Engineer: The target is a transposase IS110-like N-terminal domain-containing protein from Bacteroidota, possibly just one domain of it: MRTVSGLDVHKDSIFMCILDEQGKKREEKFGVTTREIKRLSSVMHTHYVREVCMESTGIYWIPIWRLLENDFALLLVNPQFLKQLPGRKSDVS

The starting antibody Fv, numbered sequentially along each chain, is: VH: EVKLQESGPSLVKPSQTLSLTCSVTGDSLTDKAWSWIRQFPGNRLEYMGFVNRFDYSYYNPSLKSRISITRDTSKNQYYLDLNSVTTEDTAVYYCANASFEYWGQGTTVTVSS VL: DIELTQSPATLSVTPGNSVSISCRASQSFSTEAQSKLLFWYQQKSHESPRLLIKYLSTLESGIPSRFSGSGSGTDFTLSINSVETEDLAVYFCQQQVQPPRTFGGGTKLEIK

This is the structural model for those sequences.
Amino acid sequence: MRTVSGLDVHKDSIFMCILDEQGKKREEKFGVTTREIKRLSSVMHTHYVREVCMESTGIYWIPIWRLLENDFALLLVNPQFLKQLPGRKSDVS
Amino acid sequence: EVKLQESGPSLVKPSQTLSLTCSVTGDSLTDKAWSWIRQFPGNRLEYMGFVNRFDYSYYNPSLKSRISITRDTSKNQYYLDLNSVTTEDTAVYYCANASFEYWGQGTTVTVSS
Amino acid sequence: DIELTQSPATLSVTPGNSVSISCRASQSFSTEAQSKLLFWYQQKSHESPRLLIKYLSTLESGIPSRFSGSGSGTDFTLSINSVETEDLAVYFCQQQVQPPRTFGGGTKLEIK
């Protein structure tokens, strides 16, 4: 089963999109505190996410990466790469 | 001090299942992910996968149909099962934490008739 | 999979001299963030690998300051300033940009 998640990491927020094999989307915004990142992890786990694509500029991603690497296989992507993919996800919405 | 220790057979016959145990002391398995890595003759290292705090596992696609990584938090142990081994699975097998900061000593497994 | 190619395969050096070990990625780590997901390990004879440098250039606790890491894109370097006899080991790079995590083939540092 291949449900994937994309995370768009900003200074004070994380925008999550989960996309299942049928193309059904779930989107949600999270804060960047440890409690919020653990909540993000639990939501992704509940939706059977195993692989997570993360996108960020700057250094804001590192603390989130360190917490999530214990739960998921992580991919750090070039933001322009994600916007060029067909099939869609909205990292910013 | 976190310490990881591999145990299991040193010799396995082709077509059998290789089963290894990693015993962890100085830390709890419960809220973290724990990994297996192997090193072939000639030094090449291969990341095999992890089991996470939700008891879900990620496996290297090269091993996906043959590998299982599981854990038993009551014993503070996690396990590697590798099915249908061949001589190409001869390697030193390491357990390690998710950030590869802590490694076991490694256990040599030879696959031979 | 991202393949990491290390060069040279073997390096022989007199103590006190400096060396550099190259790691080249098969795909560009095209952002500064991606380039930070390059790690270095040291493995001495009969030992397990030891984390040396994390996130491109951050020394792991207890690692001497003569070790440093740098690079971006496809080209990464481990530098050892004033090599000591205890540095005899095989050195590996490793990437975490994209699963599965992969290691370079190793560079053996020999001390003369």

How does it sit?

Analyst: All structures and binding effects here are inferred by computation, not observed. VH CDR-H2 gathers around target D71, which pairs with VH R53. VL CDR-L1 covers target W61, W65 and L76, while CDR-L3 runs along target A73 to L76 and forms a salt bridge with E69.

Engineer: VH S57, in CDR-H2, has no steady target contact. Is it true that S57T would leave predicted binding unaffected?

Analyst: Yes, essentially unaffected. Threonine also stays clear of the target, so its extra methyl probably has nothing to engage. The starting design remains the running best.

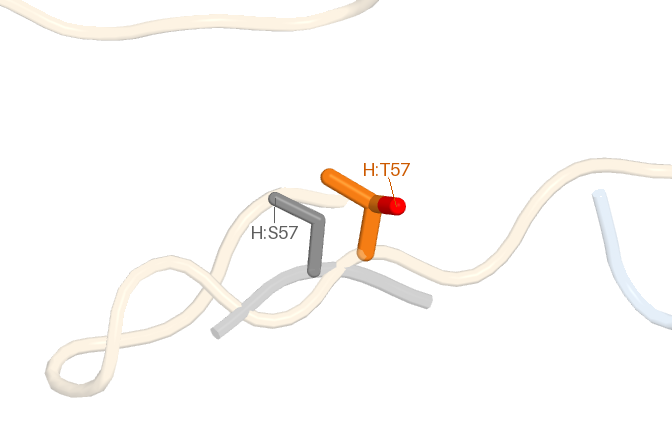
VH S57T, with no target residue close enough to draw; close-ups show old side chains gray, new ones orange and target residues blue. These views use one predicted model apiece and draw its polar contacts as dashes; a bond that most other predictions lack is treated as absent in the text.

Engineer: VH F54 rests against target H45 and D71. Would F54L be a predicted gain or loss for binding?

Analyst: Neither one, so F54 stays. Leucine keeps H45 but loses D71, suggesting that a nonaromatic hydrophobic side chain can serve here.

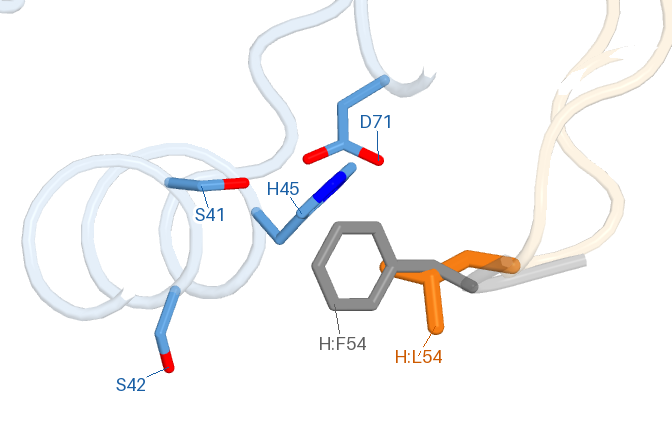
VH F54L with target S41, S42, H45 and D71.

Engineer: VH Y56 only grazes target R50. Estimate whether Y56H improves, impairs or maintains binding.

Analyst: It likely improves predicted binding and becomes the running best. Histidine lies against R50 and hydrogen-bonds to it. Its shorter ring may bring a polar nitrogen to a spot that tyrosine's hydroxyl overshoots.

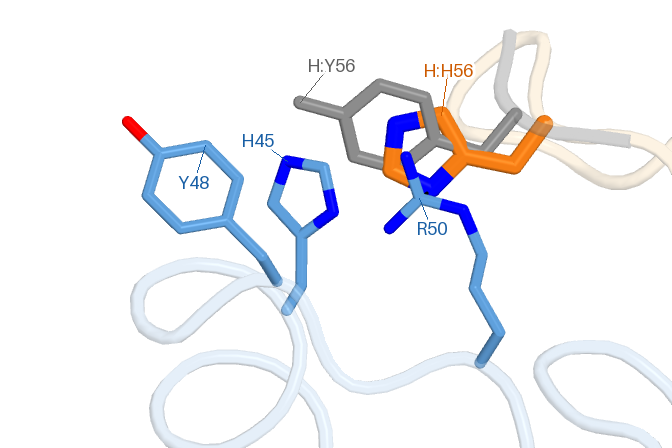
VH Y56H with target H45, Y48 and R50.

Engineer: Back at VH F54, against target H45 and D71, is the F54P variant predicted to strengthen or weaken binding?

Analyst: Predicted to weaken it greatly, so it is dropped. No reliable bound arrangement emerges. Since leucine is tolerated, proline's restricted backbone and missing amide hydrogen may distort CDR-H2.

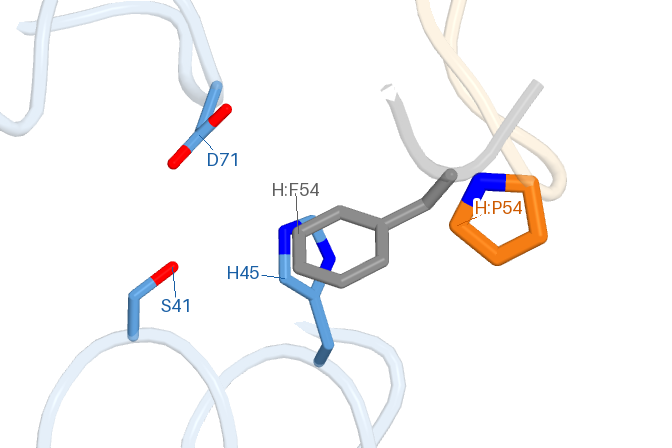
VH F54P with target S41, H45 and D71.

Engineer: VL Q96, in CDR-L3, brushes target W65, E69 and L74. Does Q96R leave predicted binding unchanged?

Analyst: Yes, about unchanged, and Q96 stays. Arginine forms a salt bridge with E69, but VH contacts shift and VH A33 loses a backbone hydrogen bond to target N70. These changes may cancel out.

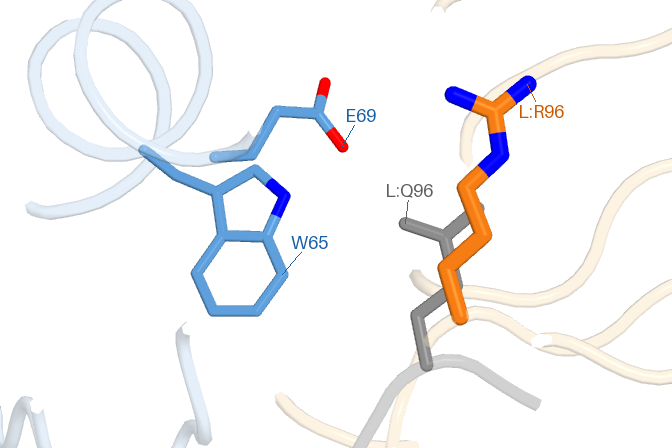
VL Q96R with target W65 and E69.

Engineer: VL Q98 leans on target L75. True or false: relative to the running best, Q98Y would favor binding.

Analyst: False; predicted binding is about the same, so it is not kept. Tyrosine finds no steady contact, and VL V97 loses its backbone hydrogen bond to target L76. VH Y58 gains contacts with target R50 and F72, perhaps compensating.

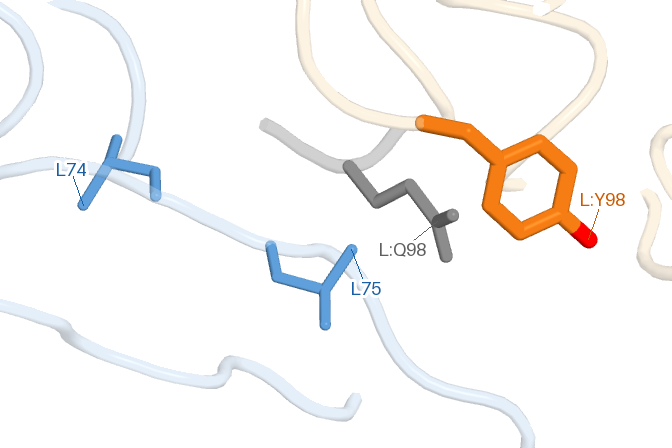
VL Q98Y with target L74 and L75.

Engineer: VL K36 lies against target W61, and VL R101 pairs with target E69. Is it true that K36T+R101M would leave predicted binding unaffected?

Analyst: No, it would drop sharply, and both are discarded. The complex has no dependable placement. Threonine shortens the side chain covering the tryptophan, and methionine removes a complementary charge; either or both could be responsible.

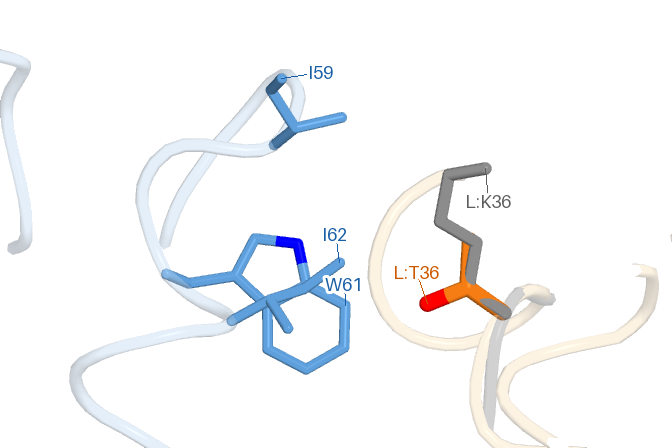
VL K36T, with the variant laid onto the earlier design's pose, beside target I59, W61 and I62.

Engineer: VH F50 contacts target F72 and A73, while VH S99, in CDR-H3, just reaches target E69. Would F50L+S99R be a predicted gain or loss?

Analyst: A gain, giving a new running best. Leucine contacts target N70 instead. Arginine forms a salt bridge with E69 and hydrogen-bonds to the backbone of target R66, though it lies near that residue's like charge. Closer engagement of this helix may help, but this trial cannot separate the mutations.

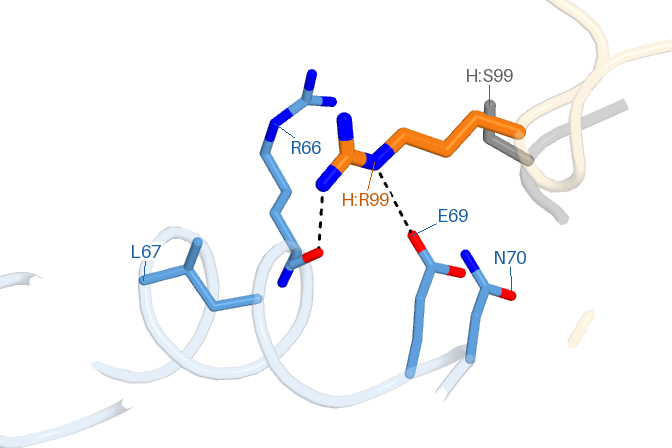
VH S99R with target R66, L67, E69 and N70.

Engineer: VH A33, in CDR-H1, sits against target N70. Estimate whether A33R improves, impairs or maintains binding.

Analyst: It likely impairs predicted binding severely, so alanine stays. Arginine gains a salt bridge and a backbone hydrogen bond with target E69, but hydrogen bonds from VH N52 to target N70 and VL Q96 to E69 disappear. Its bulk probably displaces neighbors.

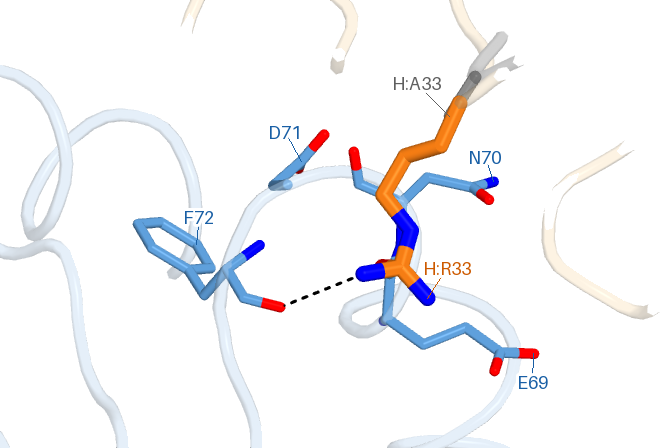
VH A33R with target E69, N70, D71 and F72.

Engineer: VH R99 engages target R66 and E69, and VL L37 nestles against target W61, W65 and L76. Is VH R99L + VL L37I predicted to strengthen or weaken binding?

Analyst: Predicted to weaken it, so neither is kept. Leucine makes only glancing contacts, and VH E101 and VL Y55 lose target R66. Isoleucine keeps the same partners, though perhaps with a poorer fit. Either mutation could carry the cost.

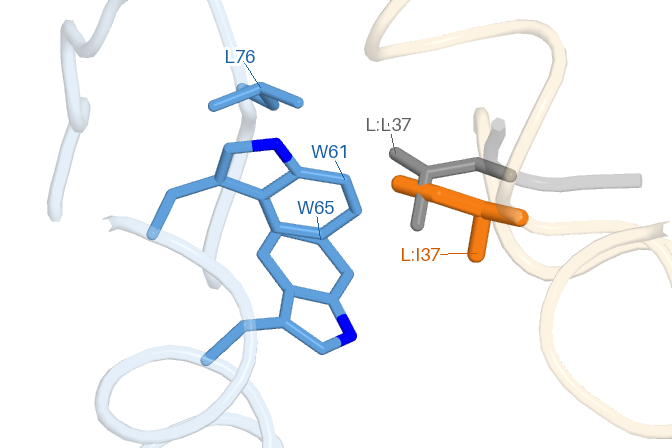
VL L37I with target W61, W65 and L76.

Engineer: VL Q34 hydrogen-bonds to the backbone of target L76. Does Q34R leave predicted binding unchanged?

Analyst: Yes, effectively unchanged, and Q34 stays. Arginine preserves the bond and lies against L76, while VL T31 loses target N78. A long hydrogen-bond donor seems sufficient, charged or not.

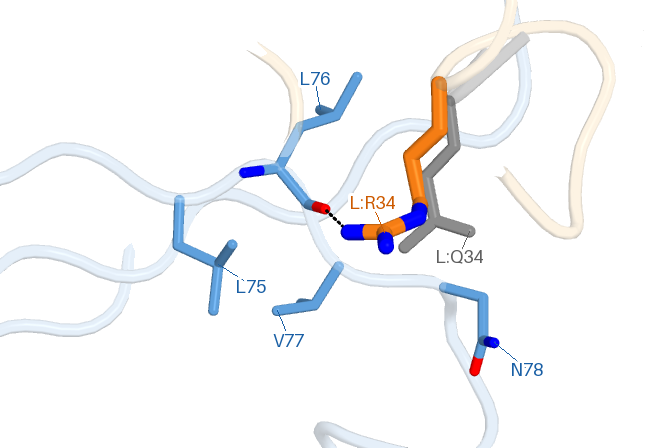
VL Q34R with target L75, L76, V77 and N78.

Engineer: VH N52 hydrogen-bonds to the backbone of target N70 and D71. True or false: relative to the running best, N52T would favor binding.

Analyst: True, as predicted, and it becomes the running best. Threonine fits against both residues without those bonds. VH K32 now touches N70, and the backbones of VH A33 and R53 hydrogen-bond to it, although R53 loses target S41. The compact side chain may let both loops settle closer.

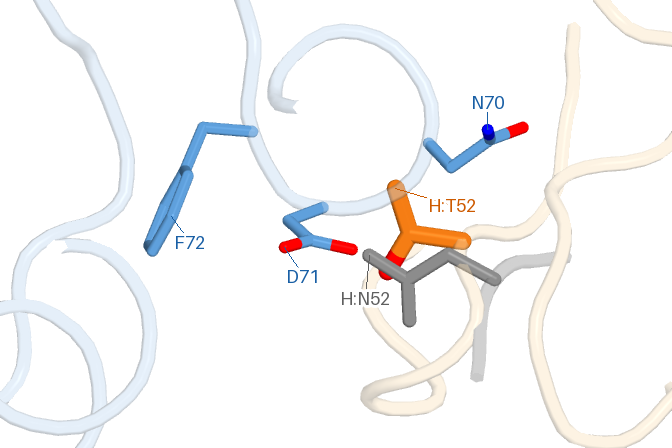
VH N52T with target N70, D71 and F72.

Engineer: VH F54 now touches target H45, D71 and F72. Is it true that F54P would leave predicted binding unaffected in this background?

Analyst: No, it would fall steeply, so F54 stays. Proline retains only H45. Reduced reach and a constrained loop are again plausible causes.

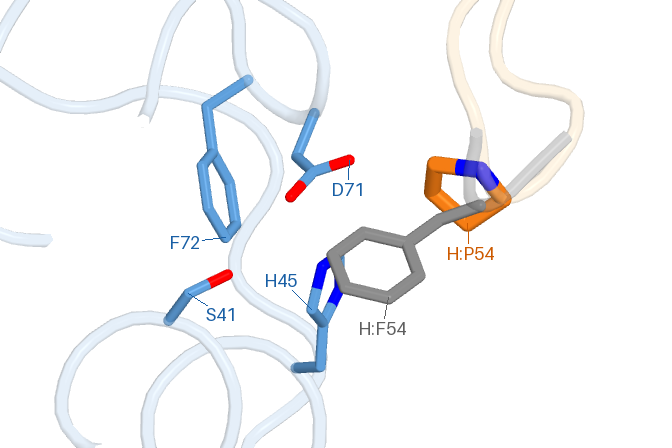
VH F54P with target S41, H45, D71 and F72.

Engineer: VH A33 now both touches target N70 and bonds to it through its backbone. Would A33R be a predicted gain or loss here?

Analyst: A large loss, and it is rejected. Arginine pairs with target E69 and bonds to the backbone of E69 and F72, but VH T52, R53 and F54 each lose contact with part of target N70 to F72. The salt bridge apparently cannot repay the crowding.

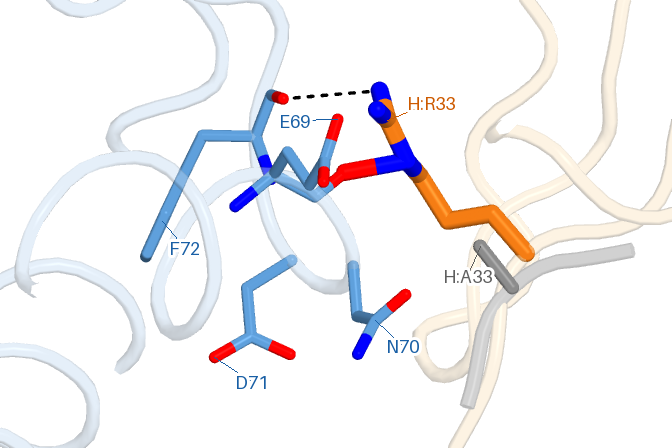
VH A33R with target E69, N70, D71 and F72.

Engineer: VH S57 still has no lasting target contact. Estimate whether S57T improves, impairs or maintains binding now.

Analyst: It likely maintains predicted binding, so serine stays. Threonine again makes no steady contact, consistent with a position outside the interface.

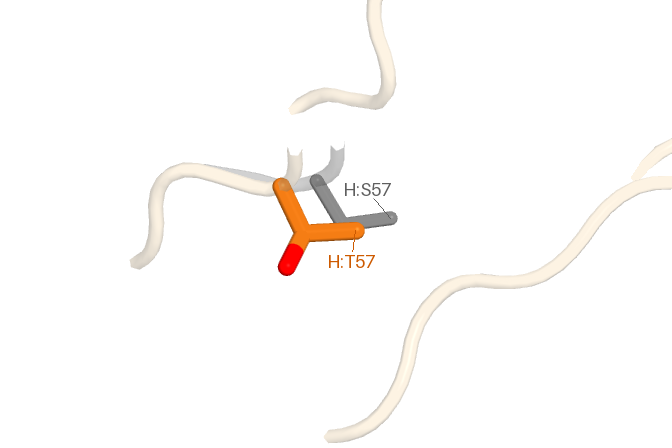
VH S57T, with no target residue near enough to draw.

Engineer: VH R99 still pairs with target E69 and bonds to the backbone of R66. Is the R99S reversion predicted to strengthen or weaken binding?

Analyst: Neither; predicted binding stays about the same, and R99 is retained. Serine merely brushes E69, and VL Y55 loses its hydrogen bond to R66. Relief from repulsion with R66 may offset the losses. Arginine looks dispensable in this background.

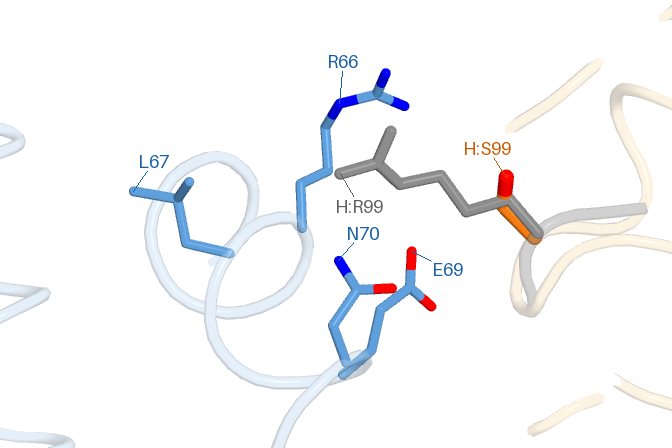
VH R99S with target R66, L67, E69 and N70.

Engineer: VH L50 no longer has a steady target contact. Does reverting it with L50F leave predicted binding unchanged?

Analyst: Yes, about unchanged, so L50 stays. Phenylalanine regains target A73 without evident benefit. Neither single reversion matters with VH T52 present, so the source of the earlier F50L+S99R gain remains unresolved.

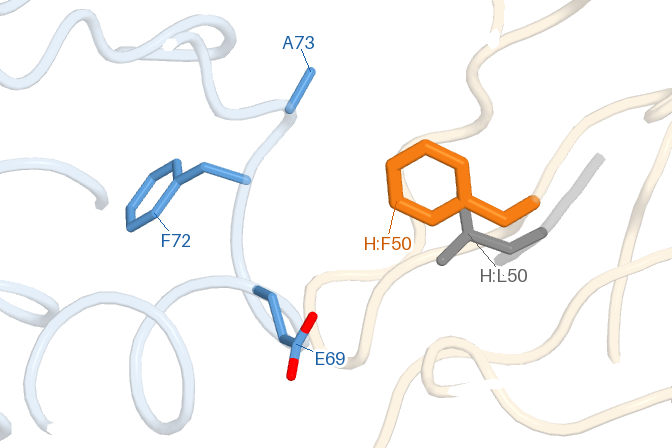
VH L50F with target E69, F72 and A73.

Engineer: VL L37 sits against target W61, W65 and L76. True or false: relative to the running best, L37V would favor binding.

Analyst: False; it is predicted to disfavor binding and is dropped. Valine keeps the same partners, and VL A33 gains target L76, so the contacts alone do not explain it. A shorter side chain branching nearer the backbone may fill this hydrophobic patch less well, and that branching could also matter for L37I.

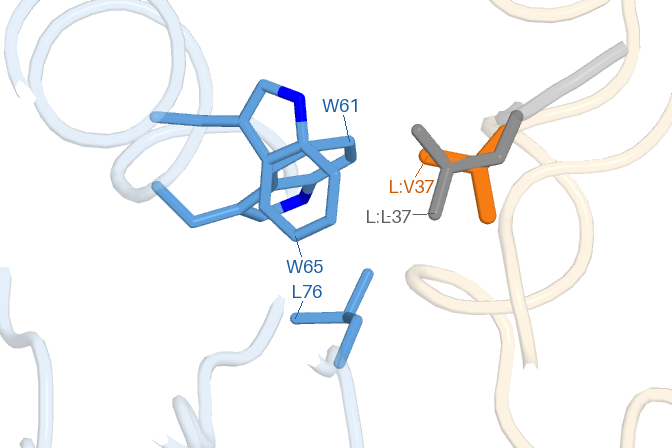
VL L37V with target W61, W65 and L76.

Engineer: Which design is best overall?

Analyst: The one carrying VH F50L+N52T+Y56H+S99R, with VL unchanged. Its predicted binding is far better than the start's, and its interface is modelled with confidence: VH: EVKLQESGPSLVKPSQTLSLTCSVTGDSLTDKAWSWIRQFPGNRLEYMGLVTRFDHSYYNPSLKSRISITRDTSKNQYYLDLNSVTTEDTAVYYCANARFEYWGQGTTVTVSS VL: DIELTQSPATLSVTPGNSVSISCRASQSFSTEAQSKLLFWYQQKSHESPRLLIKYLSTLESGIPSRFSGSGSGTDFTLSINSVETEDLAVYFCQQQVQPPRTFGGGTKLEIK

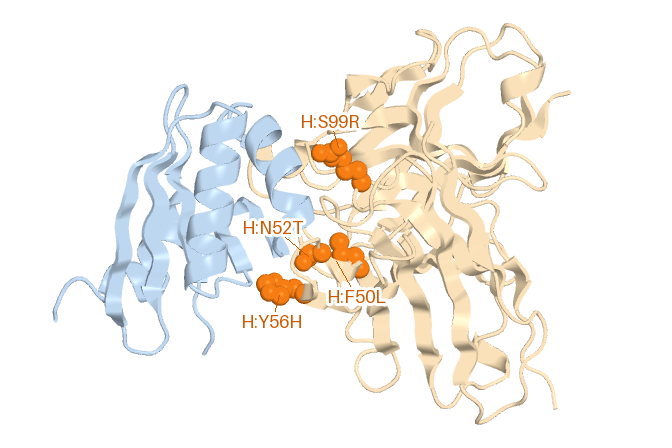
The whole final complex, with the target pale blue, the binder pale orange and side chains that differ from the start as orange spheres.

Engineer: What does this target want from a binder?

Analyst: The predictions favor a close fit around target N70 and D71, with small alanine at VH 33 and compact threonine at VH 52. VH R53 supplies the charge opposite D71, though no mutation tests it. They also favor histidine at VH 56 for target R50, and phenylalanine or leucine at VH 54 against target H45.

On VL, they favor leucine at 37 against target W61, W65 and L76, and a long donor at 34 for the L76 backbone. VH 50, 57 and 99 and VL 96 and 98 each tolerate the single swaps tried.

They disfavor proline at VH 54, arginine at VH 33, valine at VL 37 and the combinations VL K36T+R101M and VH R99L + VL L37I. An added salt bridge to target E69 is not enough to improve predicted binding, especially when it disturbs the fit around N70.